# Shaping a minibinder against thiamine-phosphate synthase

The starting design is a helical minibinder of 79 residues that rests its first and third helices against thiamine-phosphate synthase from a Deltaproteobacteria bacterium.

Target sequence: MTVKRNDSSLRIEGLYGVLDPSVVTIDAKDPEEALEIAVSEALAGGCRIIQYRDKHASPRKAFSRARRLAGICGKAGALFVVNDRLDVALMAGAGGCHLGQDDLPIPEARRLTPPGFLLGTSTHNVIEARQAEQDGADYIGVGAIFQTMTKDDALEPGGPNLVAEVARSVSLPAIAISGITRENVREVIRAGASGFAVISDLFGGPEIRERAREFLRIWEEEKSRR

Starting binder sequence: MSDEDDLEEIVERFIERMVEIIEDDDDEEYRELLKKLKKKLKKFREKHKGNPPSDEEFRNFYLEIVAMFRDYIIKKEEN

A model of the two together, with the target as the first chain:
Amino acid sequence: MTVKRNDSSLRIEGLYGVLDPSVVTIDAKDPEEALEIAVSEALAGGCRIIQYRDKHASPRKAFSRARRLAGICGKAGALFVVNDRLDVALMAGAGGCHLGQDDLPIPEARRLTPPGFLLGTSTHNVIEARQAEQDGADYIGVGAIFQTMTKDDALEPGGPNLVAEVARSVSLPAIAISGITRENVREVIRAGASGFAVISDLFGGPEIRERAREFLRIWEEEKSRR
Amino acid sequence: MSDEDDLEEIVERFIERMVEIIEDDDDEEYRELLKKLKKKLKKFREKHKGNPPSDEEFRNFYLEIVAMFRDYIIKKEEN
Repeated sequence: MTVKRNDSSLRIEGLYGVLDPSVVTIDAKDPEEALEIAVSEALAGGCRIIQYRDKHASPRKAFSRARRLAGICGKAGALFVVNDRLDVALMAGAGGCHLGQDDLPIPEARRLTPPGFLLGTSTHNVIEARQAEQDGADYIGVGAIFQTMTKDDALEPGGPNLVAEVARSVSLPAIAISGITRENVREVIRAGASGFAVISDLFGGPEIRERAREFLRIWEEEKSRR
Repeated sequence: MSDEDDLEEIVERFIERMVEIIEDDDDEEYRELLKKLKKKLKKFREKHKGNPPSDEEFRNFYLEIVAMFRDYIIKKEEN
């Protein structure tokens, strides 16, 4: 089974939608349909990267949801990424997997994935970002950038300066993470982020399609100034 | 412990996770899947007894196992 993506040089950039079922408020006949509508609306707004991040689903439910969402993203030519669970990502036909510091290391994941499968990892400083590059990651998350309601670490958010430091230090696409909204995203783009991950301000309310369009308009405007 | 030993433990853990996904212990197709899995594991061990697999051989072996589990689940969902 070939992993679907636009090409082997796909740029990981711009709006990176992170679907967390807990923030989705769409009124639908069941939770799975709500997720499908949410992703379909983001894609219709121009989002081309969707990560499925579901910390509460059983393995069977997570696979079932991931498989349905991978199909939707594949038909749209969008990259579908599964968070944490490489086995779920591969079984569902995802284009990639995002691995945290406590998950399977990138070198080992690379040994278990087909050519062209994308591997991303979260990084919190330049040292971790450089290590991820050496390990062969295809992209990195950089955070926390802004404070978020779900943040429970004692660590202080690094702000746009963290993005600037990391982007200057590695060649990988650097995706700013944590607390990104339409009100603050310009700061991280100006700092040199390759893209930005959005959960609540994209998926956590009405008009997902318009929100995606707004994020992408900001991205295009700020990118043209860099 | 060598990098090969660590990866084998990881794959075993992933196989256990995939079993969690497909758990259906009285299903005839599930039992057939387990028979095929056991046969595939036996063949792989015999082929590489005293001769460790290349990275590509190991990856293909693992991905074939993933495909077996995925196909079983998809088929069960269609029924």

On binder helix 1, Ile10 and Phe14 meet target Leu112, Arg17 lies against target Arg85 and Asp87, and Met18 and Ile21 reach target Met91. On binder helix 3, Tyr62, Leu63 and Val66 cover target Leu90, while Arg59 hydrogen-bonds to the backbone of target Thr113.

All structures and binding outcomes here are computed predictions, not measurements. Each trial alters the parent, meaning the best design so far. Residues belong to the binder unless marked as the target's.

## Trial 1

What does p.Ile21Tyr do on helix 1?

It is predicted to impair binding, so the parent stays. Tyr21 adds hydrogen bonds to target Arg85 and Asp87 but gives up isoleucine's contact with target Phe63, and Phe14 leaves target Leu86, Leu104 and Leu112. The polar gains may not repay the lost hydrophobic packing.

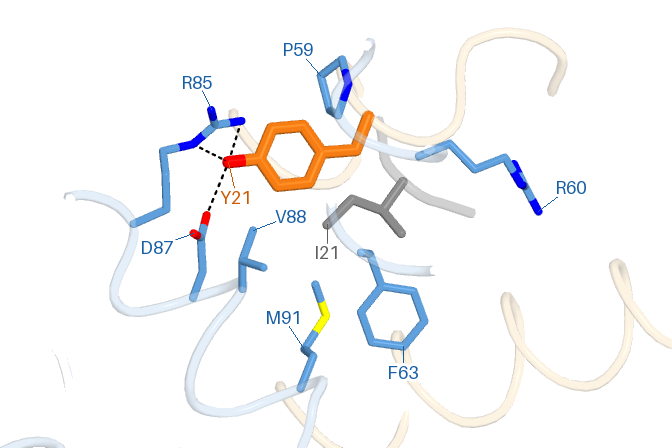
The p.Ile21Tyr site, with the old side chain gray, the new one orange, and target residues including Phe63, Arg85 and Asp87 blue. Throughout, dashed lines are the polar contacts of just the one model drawn; the discussion ignores those that don't recur across predictions.

## Trial 2

How does a shorter acidic side chain, p.Glu16Asp, fare?

The variant is superior by the score and becomes the parent. Neither side chain holds a steady contact with the target. Ile21 newly touches target Arg60, but the contacts offer no clear explanation.

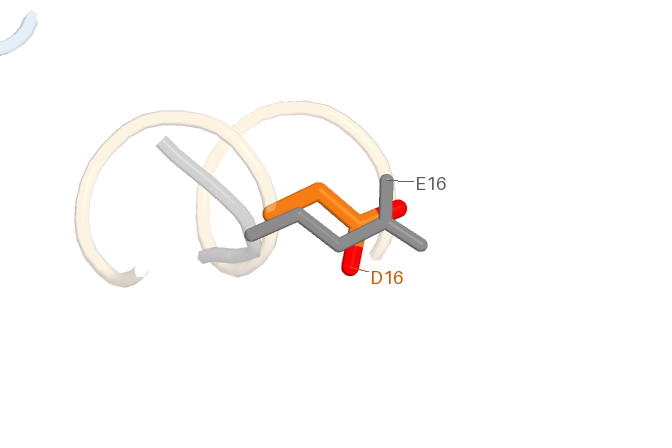
The p.Glu16Asp site, with no target residue near enough to draw.

## Trial 3

What follows from combining p.Arg17Leu, p.Val19Gln and p.Asp25Glu?

Predicted binding is greatly impaired, and the set is dropped. Leu17 still touches target Asp87 but loses arginine's salt bridge to it, along with a backbone hydrogen bond to target Arg85. Positions 19 and 25 have no lasting target contact before or after, making position 17 the likeliest, though unproven, cause.

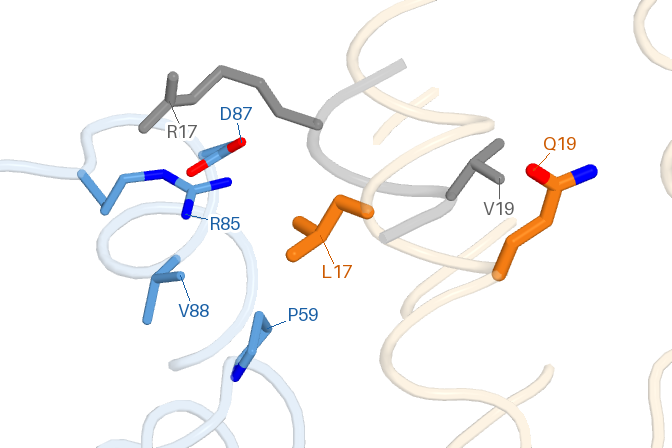
Substitutions p.Arg17Leu and p.Val19Gln with target Pro59, Arg85, Asp87 and Val88.

## Trial 4

What happens when p.Met18Arg introduces a positive charge?

The result is far inferior by the score. Met18 lies against target Met91 in the parent, whereas the variant cannot be placed reliably on the target. Burying a charge at this nonpolar contact is probably costly.

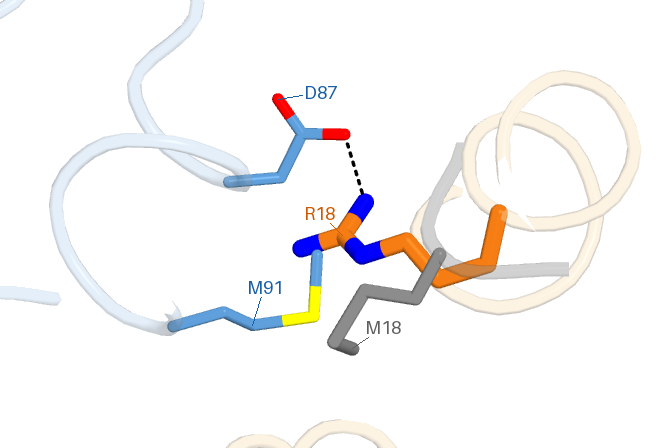
Substitution p.Met18Arg beside target Asp87 and Met91.

## Trial 5

How do p.Phe14Tyr, p.Arg59Tyr and p.Phe69Gln perform together?

They are predicted to impair binding severely, and no dependable arrangement emerges. In the parent, Phe14 sits among target leucines, Arg59 bonds to the backbone of target Thr113, and Phe69 touches target Met91. Added polarity at the phenylalanine sites or removal of the arginine could each contribute.

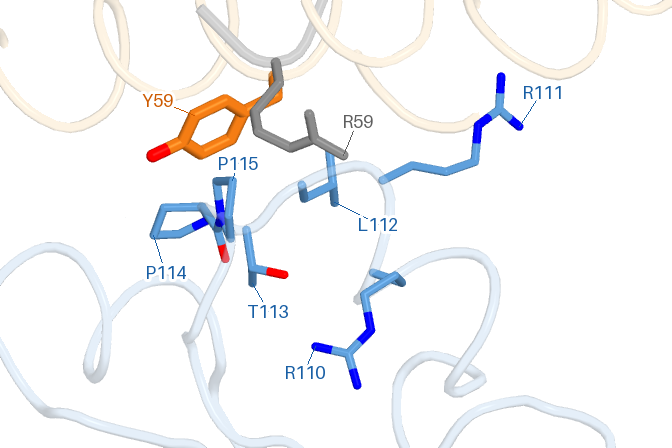
Substitution p.Arg59Tyr alongside target Arg110 through Pro115.

## Trial 6

What effect does p.Met1Gly have at the binder's amino terminus?

By the score it is inferior, so Met1 remains. Neither residue steadily engages the target. Elsewhere, Ile10 shifts from target Leu112 to target Leu104, and Arg17 loses its backbone hydrogen bond to target Arg85, but the link to position 1 is unexplained.

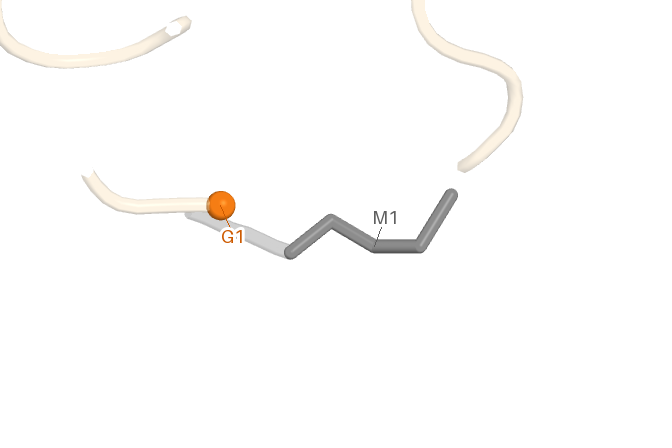
The p.Met1Gly site, with no target residue within drawing range.

## Trial 7

How does the design respond to the added hydroxyl of p.Phe69Tyr?

Predicted binding is essentially unchanged, and the parent is retained. Either ring rests against target Met91, which may explain the tolerance, although Leu7 and Phe14 lose some packing.

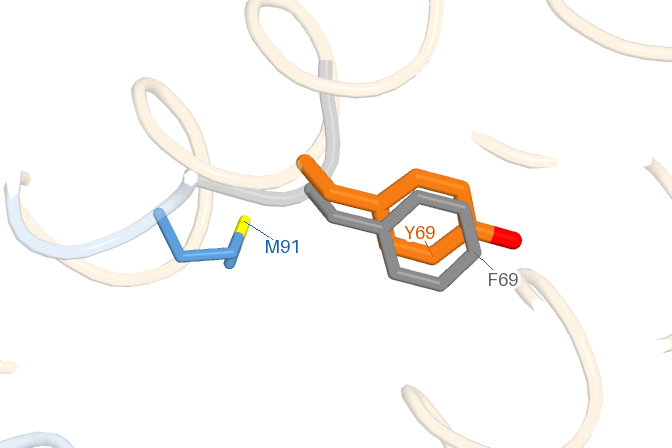
Substitution p.Phe69Tyr next to target Met91.

## Trial 8

What comes of p.Ile22Tyr, p.Arg70Phe and p.Glu77His?

This combination is far inferior by the score and has no trustworthy docked position. The parent's Arg70 hydrogen-bonds to the backbone of target Met91, and its Glu77 bonds to target Ser64 and pairs with target Arg67. Losing these polar side chains may matter, as may extra bulk at position 22, which has a backbone hydrogen bond to target Arg60.

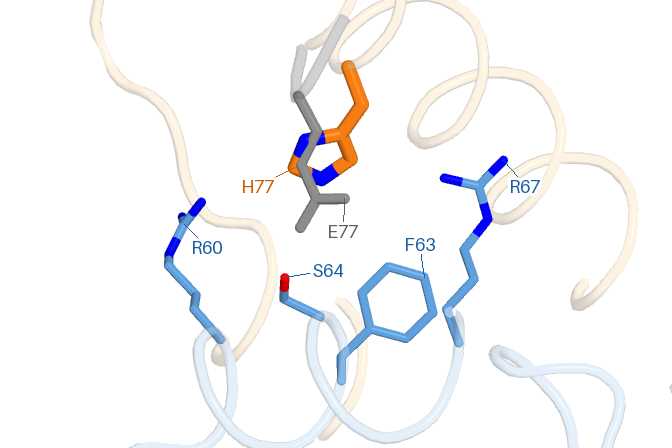
Substitution p.Glu77His with target Arg60, Phe63, Ser64 and Arg67.

## Trial 9

Where do p.Glu20Arg, p.Ile21Val and p.Arg59Lys leave the design?

They are expected to impair binding sharply. Arg20 forfeits glutamate's salt bridge with target Arg85, the smaller Val21 no longer reaches target Phe63 and Met91, and Lys59 loses the hydrogen bond to target Thr113. New salt bridges from Asp25 and Asp55 apparently cannot compensate.

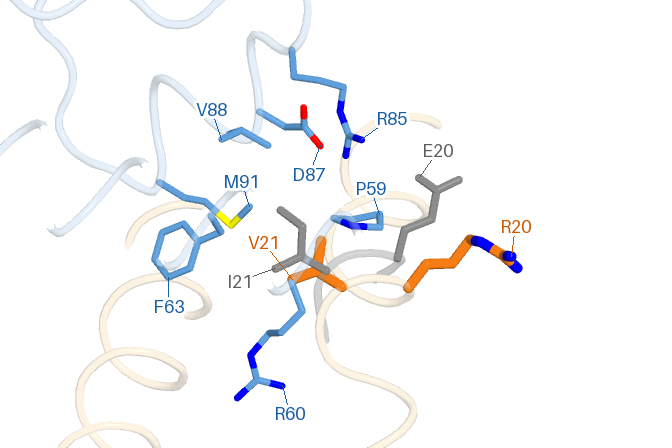
Substitutions p.Ile21Val and p.Glu20Arg near target Pro59, Phe63, Arg85 and Met91.

## Trial 10

What about the chemically similar replacements p.Glu20Asp, p.Ile21Val and p.Arg70Lys?

The score rates them far inferior to the parent. Val21 keeps isoleucine's partners this time, but Asp20 lacks the salt bridge to target Arg85, and Lys70 lacks the hydrogen bond to the backbone of target Met91. Preserving charge need not preserve reach or geometry, although no single cause is isolated.

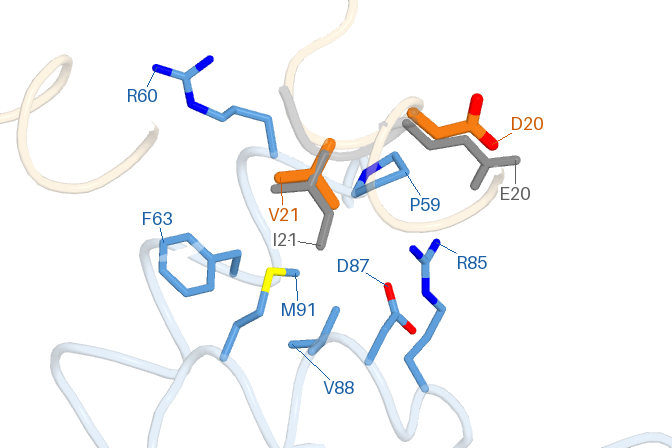
Substitutions p.Ile21Val and p.Glu20Asp near target Pro59, Arg60, Arg85 and Met91.

## Trial 11

How does a variant carrying p.Met18Glu, p.Tyr62Pro and p.Val66Leu compare?

Its predicted binding is heavily impaired, with no convincing placement on the target. The original side chains together cover target Leu90, Met91 and Leu112. A charge beside that nonpolar patch, a proline within helix 3 and a bulkier residue at position 66 are all plausible causes.

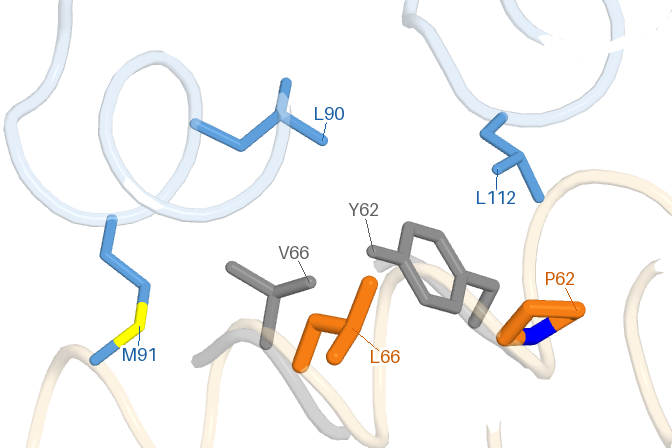
Substitutions p.Val66Leu and p.Tyr62Pro, overlaid on the parent's pose, with target Leu90, Met91 and Leu112.

## Trial 12

What is the joint effect of p.Arg13Gln, p.Leu63Met and p.Ile74Leu?

The variant is inferior by the score, and by a wide margin. Met63 still meets target Leu90 and Pro114, and Leu74 still meets target Arg67. Position 13 loses a glancing contact with target Leu104, and Glu77 its hydrogen bond to target Ser64. These modest changes do not readily explain so large a decline.

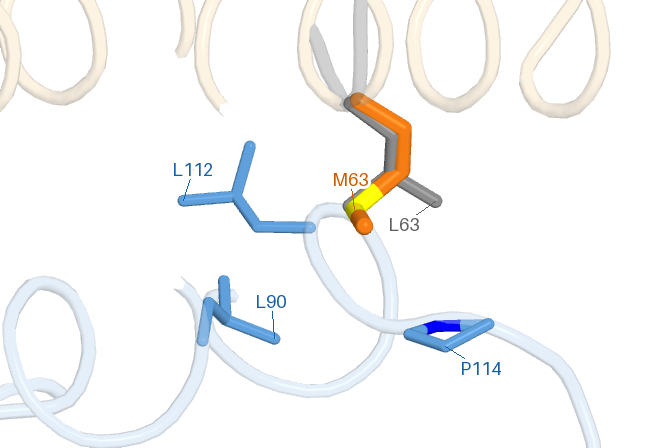
Substitution p.Leu63Met among target Leu90, Leu112 and Pro114.

## Trial 13

What does p.Tyr62Pro do by itself?

It is predicted to impair binding greatly, leaving the binder's placement uncertain. Proline removes the ring that lies on target Leu90 and Leu112, and it lacks the backbone hydrogen-bond donor a helix normally uses. This substitution could alone account for trial 11, though that does not clear its companions there.

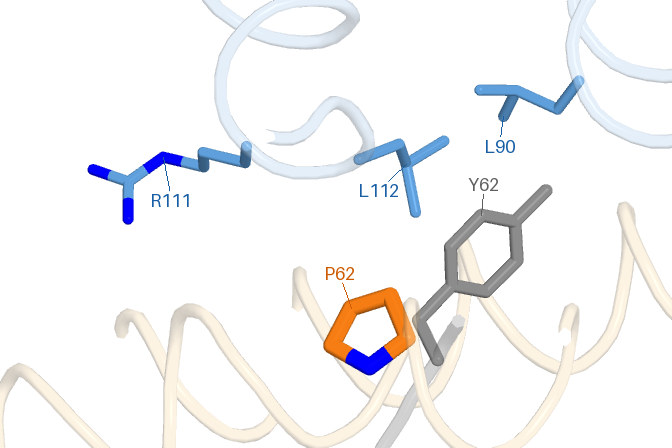
Substitution p.Tyr62Pro with target Leu90, Arg111 and Leu112.

## Trial 14

How do p.Glu20Gly, p.Ile21Tyr and p.Tyr62Phe fare as a set?

They are predicted to improve binding and join Asp16 in the new parent. Gly20 gives up the salt bridge to target Arg85. Tyr21 keeps contact with target Pro59 and Met91, leaves target Arg60 and Phe63, and hydrogen-bonds to target Asp87. Phe62 covers target Leu90 and Leu112 without the hydroxyl.

Tyr21 is unfavorable in trial 1, so its value may depend on its neighbors; here Phe14 keeps its leucine contacts. No substitution can take individual credit.

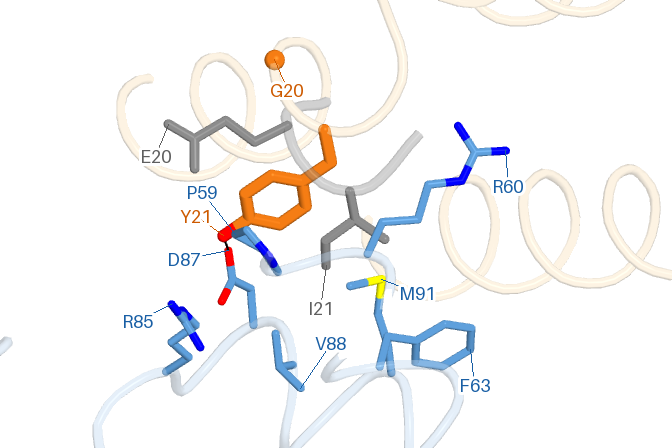
Substitutions p.Ile21Tyr and p.Glu20Gly with target Pro59, Arg85, Asp87 and Met91.

## Trial 15

What results from trimming a helix 3 side chain with p.Ile74Ala?

The variant is inferior by the score and is set aside. Ile74 lies against target Phe63 and Arg67, while alanine holds neither, and Leu63 also loses contact with target Leu90. Reduced nonpolar packing is a reasonable explanation.

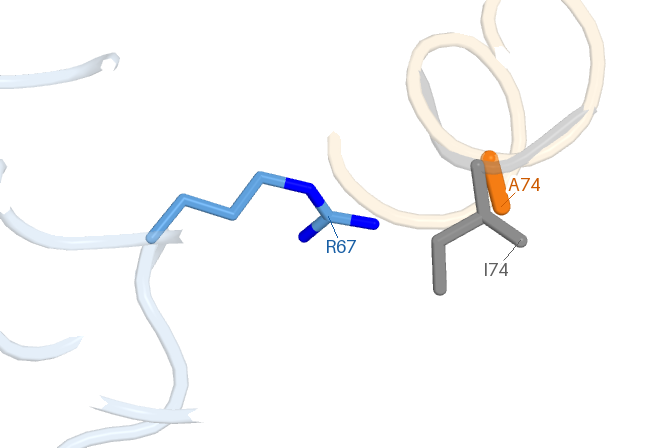
Substitution p.Ile74Ala near target Arg67, with the old binder overlaid on the new pose.

## Trial 16

What if p.Ile74Ala comes with p.Asp25Glu and p.Arg59Lys?

The score is about level, so the parent stays. Ala74 only grazes target Arg67, and Glu25 loses aspartate's salt bridge to target Arg60. Lys59, however, bonds to the backbone of target Arg110 as well as target Thr113, and Gly20 gains a backbone hydrogen bond to target Arg60. These gains may offset the cost of alanine.

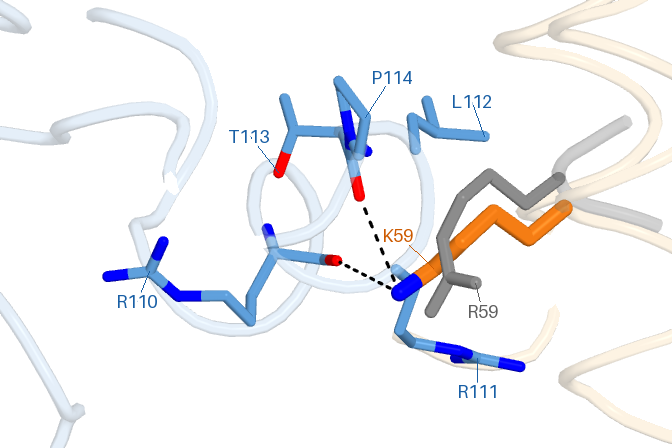
Substitution p.Arg59Lys beside target Arg110 through Pro114.

## Trial 17

How does p.Arg59Lys perform alongside p.Ile10Leu and p.Arg17Leu?

A large impairment of binding is predicted. Leu10 adds contact with target Leu112, while Lys59 leaves that residue but keeps the hydrogen bond to target Thr113. Leu17 cannot form a salt bridge with target Asp87, and Asp55 loses its own with target Arg111. As in trial 3, the loss of Arg17 is suspect but not isolated.

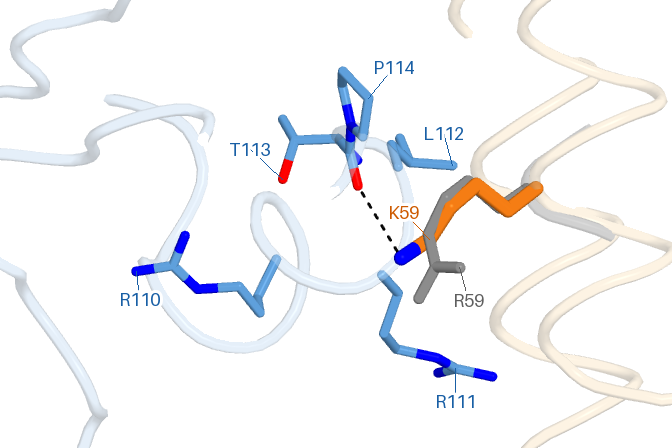
The p.Arg59Lys site with target Arg111, Leu112 and Thr113 among its neighbors.

## Trial 18

What do p.Phe14Met, p.Arg45Lys and p.Arg59Lys produce?

They give a design that is inferior by the score and is not kept. Met14 retains target Leu86 and Asp87 but misses target Leu104 and Leu112, which the broader ring reaches. Lys59 lacks the hydrogen bond to target Thr113, and position 45 stays off the interface. Either loss could contribute.

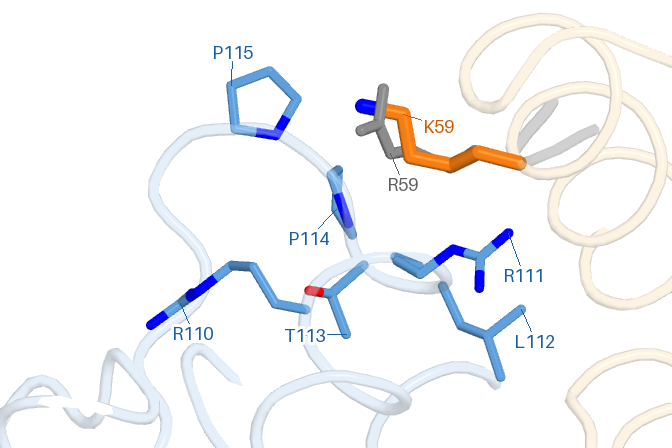
Substitution p.Arg59Lys against target Arg110 through Pro115.

## What this target wants from a binder

The best design overall comes from trial 14 and carries p.Glu16Asp, p.Glu20Gly, p.Ile21Tyr and p.Tyr62Phe. It is superior to the start by the score, and its interface is predicted with confidence.

Final binder sequence: MSDEDDLEEIVERFIDRMVGYIEDDDDEEYRELLKKLKKKLKKFREKHKGNPPSDEEFRNFFLEIVAMFRDYIIKKEEN

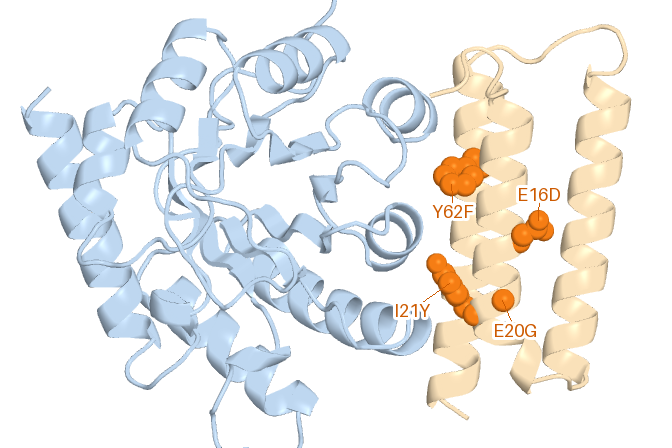
The whole final complex, with the target pale blue, the binder pale orange and side chains that differ from the start as orange spheres.

The predictions favor a hydrophobic face spanning helices 1 and 3. Phe14 covers target Leu86, Leu104 and Leu112, supported by Leu7 and Ile10. An aromatic ring at position 62 joins Leu63 and Val66 over target Leu90, while Ile73 and Ile74 supply nonpolar bulk against target Phe63.

Around this face, the models favor polar side chains with suitable reach. Arg17 pairs with target Asp87, and Asp25 and Asp55 pair with target Arg60 and Arg111, respectively. Glu77 hydrogen-bonds to target Ser64, and Arg59 to the backbone of target Thr113, a bond that lysine keeps only sometimes. Tyr21 also bonds to target Asp87, but is favored only in the company of Asp16, Gly20 and Phe62.

The predictions argue most directly against arginine at position 18, proline at position 62 and an uncompensated alanine at position 74. Combined substitutions also suggest caution about leucine at position 17 or replacing Phe14 or Arg70. Even residues outside the interface can shift predicted binding, so each substitution is best judged in the design that will carry it.